# Nanobody mutations at the interface with a BrnT family toxin

The target is a BrnT family toxin from Alphaproteobacteria.

Target sequence: MEFEWDENKRLANIAKHGIDFRIAITVFLAPAALRRSDRNEERWITIGPVRHRLVAVVWTPRGEAKRIISARPARPDEREDYARHVGGHPVG

Starting nanobody, numbered sequentially along the chain: DVQLVESGGGLVQPGGSLRLSCAASGFTFSNYVMGWFRQAPGKEREFIGAISPDGRFKYYAISERGRFTISRDNSKNTLYLQMNSLRPEDTAVYYCAAIDYAKLTESDSDGYEYWGQGTLVTVSS

Co-folded model of the target and the binder:
């Protein structure tokens, strides 16, 4: 799997949310909920476990790669989406 | 002692290709995220891309995706950078670096723990 991101956005995301994109992309290794979030372009939110918490990863397709836009703690409705999708056991 | 030793740099014409290697020793290579960086004269060091410990994930700086490909061979403790369609602006010293996967959970840690001494790539007619 290939990814890309703006390095300044990665650093800003750590400062804002305490989540490094380099770890957040592990959300794609396990079953996850998927939500569209289109703006001026095709945009997706993948909700799933990253380490020991649920994370919402916002991304957009770029060819065969995913451009990571942001990663943040999952919101209550997103945690419910995850639970319905995977029969889940949310971690905090 | 940890060592990272880059090789494969040299003089290449614009449009050409080079493959850089980074030989690693002194640590458990398969536990580390490996990255490539470069520093052009008079500029700050910049990130090129990195690869996960098991090689399943590759991530790149946006400007470099499509021309450069990172790979690793854990049986040989070696990291690679394939560079295609080289331009004079790619002239720089190229460094490999390693960070323990576990350290990526620290909120302010973007620091790679180990660095090589670099290999010079010159793109010129």
């Amino acid at each position: 799997m290939e990814f890309e991101w703006d390095e300044n956005k990665r650093l800003a995301n750590i400062a804002k949310h305490g989540i490094d994109f380099r770890i957040a992309i592990t959300v794609f290794l396990a079953p996850a909920a998927l939500r569209r979030s289109d703006r001026n372009e095709e945009r997706w939110i993948t909700i799933g476990p990253v380490r020991h918490r649920l994370v919402a990863v916002v991304w957009t397709p770029r060819g065969e790669a995913k451009r990571i836009i942001s990663a943040r703690p999952a919101r209550p409705d997103e945690r419910e989406d995850y639970a319905r999708h995977v029969g889940g056991h949310p971690v905090g | 002692d940890v060592q990272l030793v880059e090789s494969g740099g040299g003089l290449v014409q614009p449009g050409g290709s080079l493959r850089l290697s980074c030989a690693a020793s002194g640590f458990t290579f398969s536990n580390y995220v490996m990255g490539w960086f470069r520093q052009a004269p008079g500029k700050e060091r910049e990130f090129i891309g990195a690869i996960s410990p098991d090689g399943r994930f590759k991530y790149y700086a946006i400007s470099e995706r499509g021309r450069f490909t990172i790979s690793r061979d854990n049986s040989k403790n070696t990291l690679y950078l394939q560079m295609n369609s080289l331009r004079p602006e790619d002239t720089a010293v190229y460094y490999c670096a390693a960070i323990d996967y576990a350290k990526l959970t620290e909120s302010d840690s973007d620091g790679y723990e180990y660095w090589g001494q670099g290999t010079l790539v010159t793109v010129s007619s």

Every structure and binding outcome here is a prediction from a modelled interface, not a measurement.

## CDR3 and the target's Arg22, Ile23 and Arg51

What does Thr105Trp do to the starting nanobody, whose CDR3 threonine only grazes target Ile23 and Arg51? It brings a predicted gain, and this mutant becomes the current lead. Trp105 rests against both residues, and its backbone hydrogen-bonds to Arg51. Binder Asp110 and Gly111 also gain backbone hydrogen bonds to target Arg10 and Arg22, respectively. The broad ring probably covers surface that threonine cannot reach.

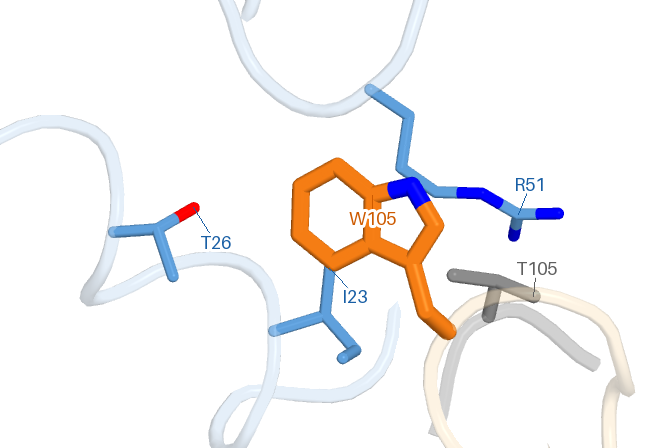
Thr105Trp beside target Ile23, Thr26 and Arg51, with the old side chain gray, the new one orange and target residues blue. Throughout, dashed lines are the polar contacts of just the one model drawn; the discussion ignores those that don't recur across predictions.

How does Gly111Glu/Tyr112Asn fare, given that the glycine's backbone bonds to target Arg22 and the tyrosine brushes the same residue? The modelled interface deteriorates sharply. No reliable pose emerges, so there are no new contacts to interpret. The loop may need glycine's flexibility, tyrosine's bulk or both.

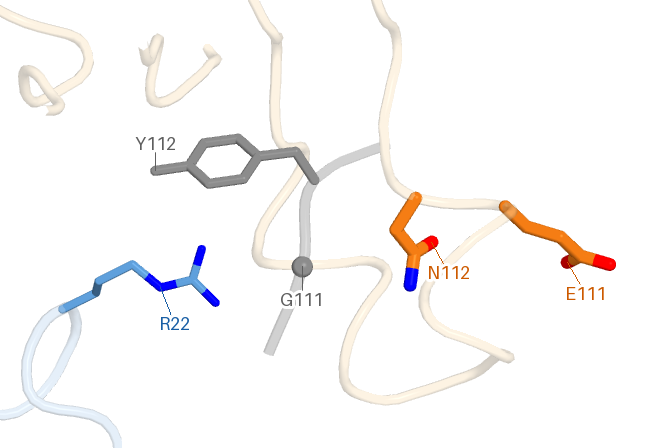
Gly111Glu/Tyr112Asn laid onto the earlier pose, near target Arg22.

## CDR2 and the target's first strand

What follows from Lys58Leu, at a CDR2 position whose backbone pairs with those of target Met1 and Phe3? Predicted binding is essentially unchanged, and the current lead keeps lysine. Leucine preserves the hydrogen bonds and adds contact with target Glu2. This position seems to work mainly through its backbone, which either residue supplies.

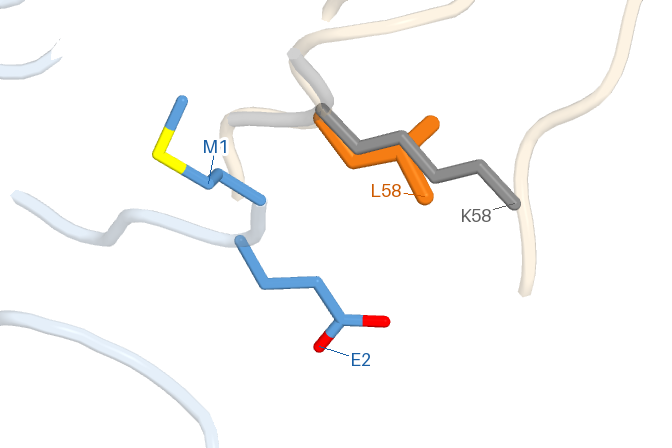
Lys58Leu beside target Met1 and Glu2.

What about Arg56Lys/Phe57Leu? The arginine pairs backbones with target Met1 and leans on Leu29, while the phenylalanine lies against target Met1, Phe3, Ile25, Thr26 and Leu29. The pair is computed to be favorable and joins the current lead.

Lys56 keeps the backbone pairing but leaves target Leu29, and Leu57 reaches the same largely nonpolar patch as the ring. Binder Lys58 now touches target Glu2. In CDR3, Asp110 forms salt bridges with target Arg10 and Arg22, while its contact with target Leu11 and the backbone bonds from binder positions 110 and 111 disappear. Leucine may let the nanobody settle more comfortably, but neither mutation can be credited alone.

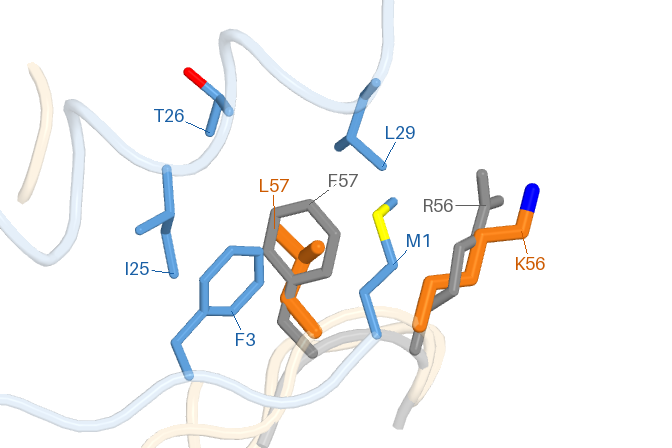
Arg56Lys/Phe57Leu with target Met1, Phe3, Ile25, Thr26 and Leu29.

## The nonpolar surface between strand and helix

What happens with Tyr59Lys/Tyr101Asp/Leu104Val? Binder Tyr59 nestles among target Phe3, Trp5, Arg22 and Ile25, Tyr101 skims target Thr26, and Leu104 meets target Arg22 and Ile23. The result is a large predicted loss, with no dependable pose. Placing lysine among nonpolar groups and beside an arginine is a plausible cost, although the other mutations may contribute.

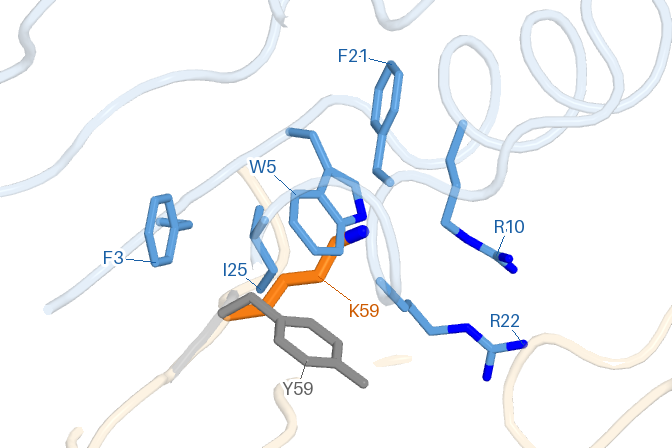
Tyr59Lys laid onto the earlier pose, with target residues including Phe3, Trp5, Arg22 and Ile25.

How does the interface respond to Leu57Lys/Lys58Thr/Tyr112Trp? Binder Leu57 covers the patch around target Phe3 and Ile25, Lys58 pairs with the target's first strand and touches its Glu2, and Tyr112 lightly contacts target Arg22. The modelled interaction gets much weaker, and the binder cannot be placed with confidence. Burying a charge at position 57 is one likely difficulty, though this mutant does not isolate it.

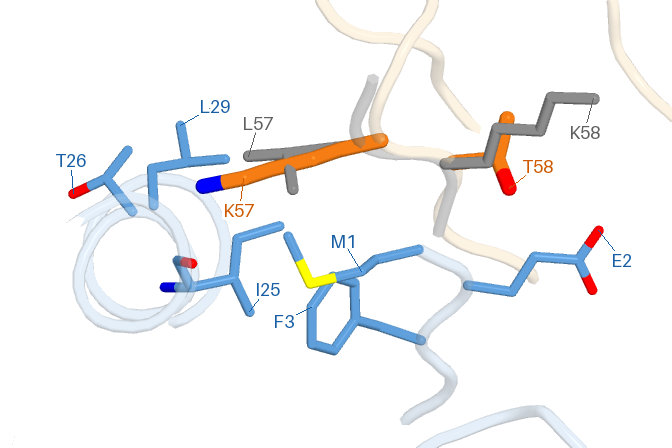
Leu57Lys/Lys58Thr laid onto the earlier pose, near target Met1, Glu2, Phe3 and Ile25.

What comes of Leu57Trp/Tyr59Ile, which changes two binder residues that share target Phe3 and Ile25? It is computed to be strongly unfavorable and yields no trustworthy pose. Both replacements are hydrophobic, so shape probably matters as well: tryptophan may crowd its site, or isoleucine may fail to fill the space left by the tyrosine ring.

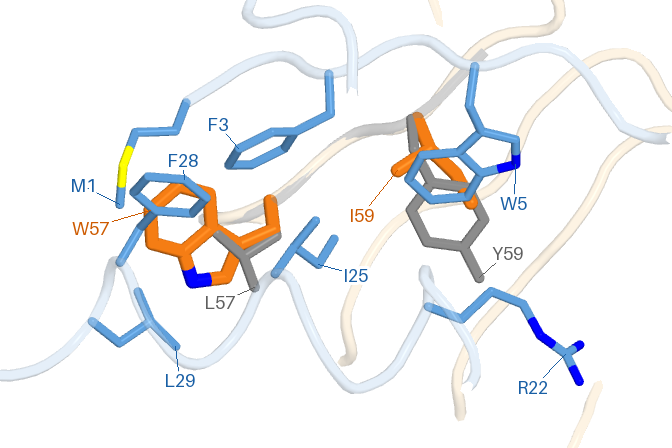
Leu57Trp/Tyr59Ile laid onto the earlier pose, near target Phe3, Trp5, Ile25 and Leu29.

## CDR3 along the target helix

What is the effect of Trp105Leu, where the ring lies on target Ile23 and Arg51 and the backbone bonds to Arg51? Predicted binding holds about level, and tryptophan stays in the current lead. Leucine retains the backbone bond but not the packing, and binder Leu57 loses target Thr26. The ring's coverage therefore seems dispensable. The backbone bond, seen with both residues but not with threonine, may matter more.

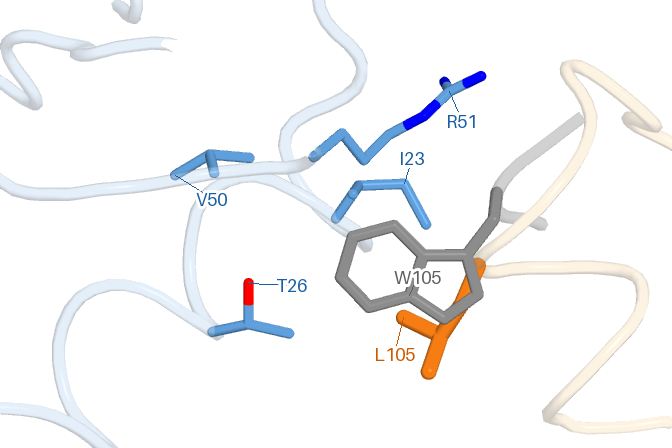
Trp105Leu beside target Ile23, Thr26, Val50 and Arg51.

Where does Ser107Thr/Tyr112Arg take the design, when the serine makes only glancing contact with target Arg51 and the tyrosine with target Arg22? The modelled interface deteriorates. The binder adopts a different pose, and neither new residue holds a steady target contact. Added positive charge near Arg22 or an altered loop shape could be responsible.

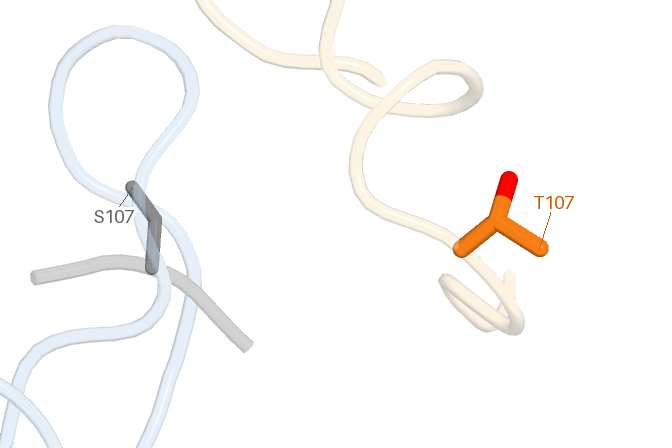
Ser107Thr with the old binder laid onto the new pose and no target residue close enough to draw.

What does Leu104Tyr do on its own, replacing a leucine that sits against target Arg22 and Ile23? The predicted loss is large. Tyrosine touches the same residues, while binder Ile62, in the framework, loses contact with target Arg67. These contacts hardly explain the size of the effect, though the larger ring may fit poorly against the helix.

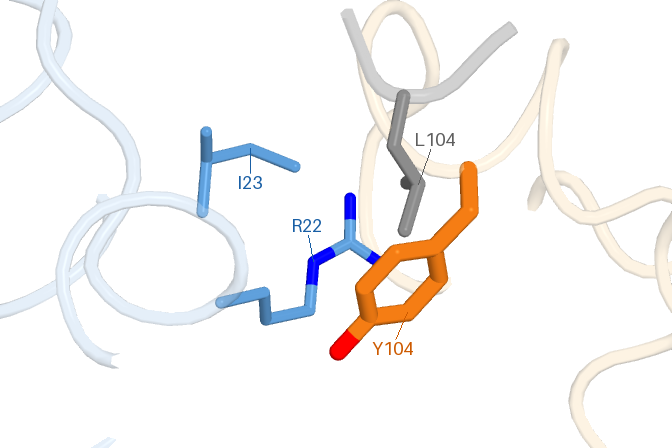
Leu104Tyr beside target Arg22 and Ile23.

And how does that mutation behave within Lys56Leu/Lys58Val/Leu104Tyr? Both lysines pair their backbones with the target's first strand, Lys58 also meets target Glu2, and Leu104 rests on target Arg22 and Ile23. The modelled interaction is far weaker than the current lead's, with no convincing pose. Tyr104 could account for this alone, so little can be inferred about the CDR2 mutations.

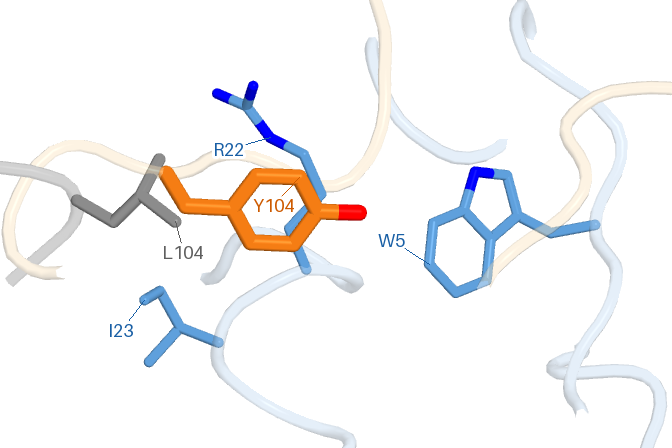
Leu104Tyr laid onto the earlier pose, near target Trp5, Arg22 and Ile23.

## The target's charged patch at Arg10, Asp20 and Arg22

What changes with Tyr112Val, given that the tyrosine scarcely reaches target Arg22? The mutation is computed to be highly unfavorable. Valine makes no lasting target contact. Binder Ser109 gains a backbone bond to target Arg22, but binder Trp105 loses its bond to target Arg51, and binder Asp110 loses its salt bridges. Tyr112 probably supports the shape of CDR3, showing how a residue can matter with little direct contact.

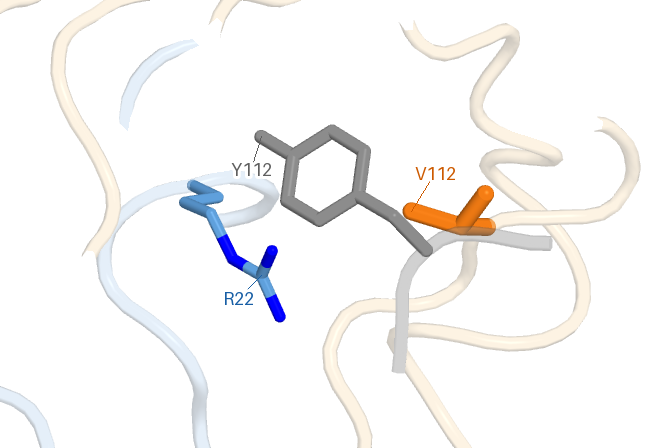
Tyr112Val near target Arg22.

How does Lys56Arg/Ser107Gly/Asp110Leu compare? Binder Lys56 pairs backbones with target Met1, and Ser107 grazes target Arg51. Binder Asp110 forms salt bridges with target Arg10 and Arg22 but lies near the negative charge of target Asp20. The modelled interaction gets stronger, and this mutant becomes the current lead.

The restored Arg56 keeps the backbone pairing and regains target Leu29, Gly107 has no steady partner, and the backbone of Leu110 bonds to target Arg22. Relief from repulsion may outweigh the lost salt bridges, which often contribute little when exposed to water. Arginine's packing or glycine's flexibility could also explain the gain.

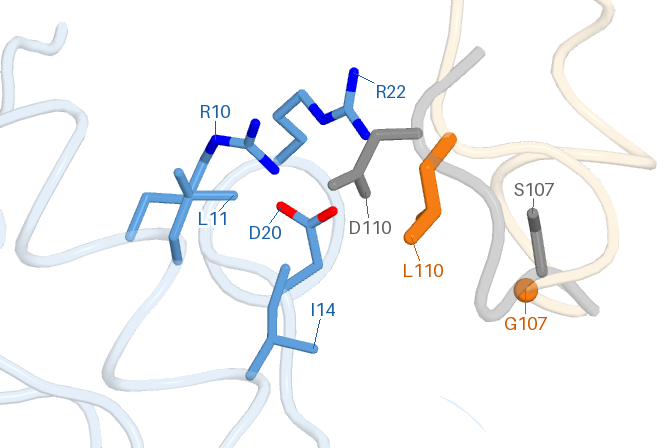
Ser107Gly/Asp110Leu with target Arg10, Leu11, Ile14, Asp20 and Arg22.

## CDR2 and CDR3 across the nonpolar surface

What results from Arg56Phe/Leu57Gln/Leu104Thr? Binder Arg56 contacts target Met1 and Leu29, Leu57 spans the target's strand and helix, and Leu104 lies on target Arg22 and Ile23. The modelled interface deteriorates severely, leaving no reliable pose. Making both leucines polar probably sacrifices hydrophobic packing, while the phenylalanine's part cannot be separated.

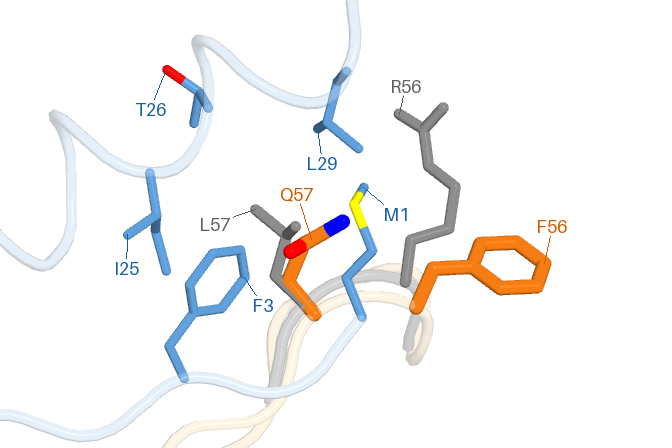
Arg56Phe/Leu57Gln laid onto the earlier pose, near target Met1, Phe3, Ile25 and Leu29.

What about Tyr59Glu/Leu104Tyr/Leu110Trp? Binder Tyr59 now sits against target Phe3, Trp5 and Arg22, Leu104 meets target Arg22 and Ile23, and Leu110 bonds to target Arg22 through its backbone. A large predicted loss follows, along with a different pose.

Glu59 hydrogen-bonds to target Thr26 and the Arg51 backbone, and lies against Thr26, Leu29, Pro49 and Val50. Tyr104 moves to target Phe28 and Leu29, and Trp110 just reaches target Val91. These new contacts apparently cannot replace the original packing, and Tyr104 is already unfavorable by itself.

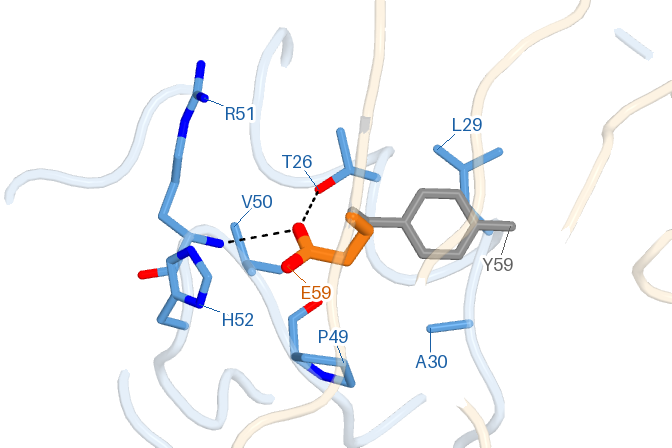
Tyr59Glu with the old binder laid onto the new pose, near target Thr26, Leu29, Pro49, Val50 and Arg51.

What does Leu57Thr alone do, where leucine contacts target Met1, Phe3, Ile25, Thr26 and Leu29? The modelled interaction becomes much weaker, and no pose can be trusted. Threonine is probably too short and polar for a patch that accommodates leucine or phenylalanine.

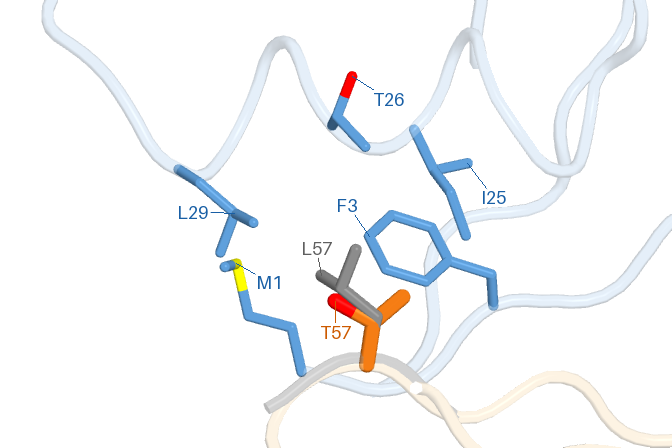
Leu57Thr laid onto the earlier pose, with target Met1, Phe3, Ile25, Thr26 and Leu29.

## The whole interface

The best design overall carries Phe57Leu/Thr105Trp/Ser107Gly/Asp110Leu relative to the start. Its predicted gain is large, and its interface is modelled with moderate confidence.

Its sequence: DVQLVESGGGLVQPGGSLRLSCAASGFTFSNYVMGWFRQAPGKEREFIGAISPDGRLKYYAISERGRFTISRDNSKNTLYLQMNSLRPEDTAVYYCAAIDYAKLWEGDSLGYEYWGQGTLVTVSS

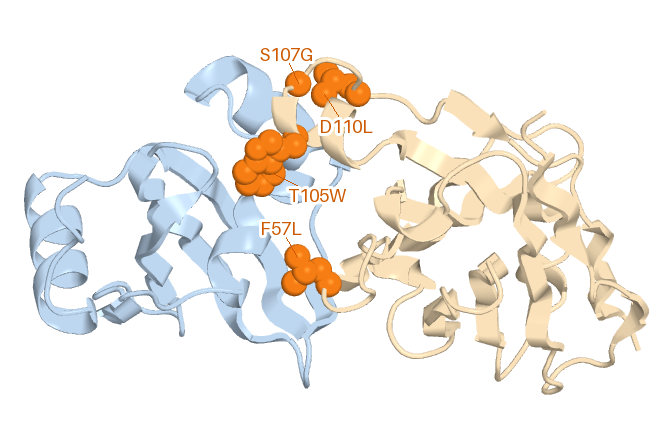
The final complex, with the target pale blue, the binder pale orange and side chains that differ from the start as orange spheres.

The predictions favor a binder that pairs with the target's first strand through the backbones of positions 56, 58 and 60. Alongside, framework Ile62 supplies nonpolar packing and Arg65 forms a salt bridge with target Glu4, though neither is varied here. The favored side chains are a medium-sized hydrophobe such as leucine at binder position 57, tyrosine at 59 against target Phe3 and Trp5, and leucine at 104 against target Arg22 and Ile23.

Elsewhere in CDR3, the predictions favor tryptophan or leucine at 105, with a backbone bond to target Arg51, and keeping Gly111 and Tyr112. Gly107 and Leu110 are supported only together with Arg56. The models argue against threonine at 57, tyrosine at 104 and valine at 112 individually, and against combinations that put charged or small polar side chains at 57 or 59.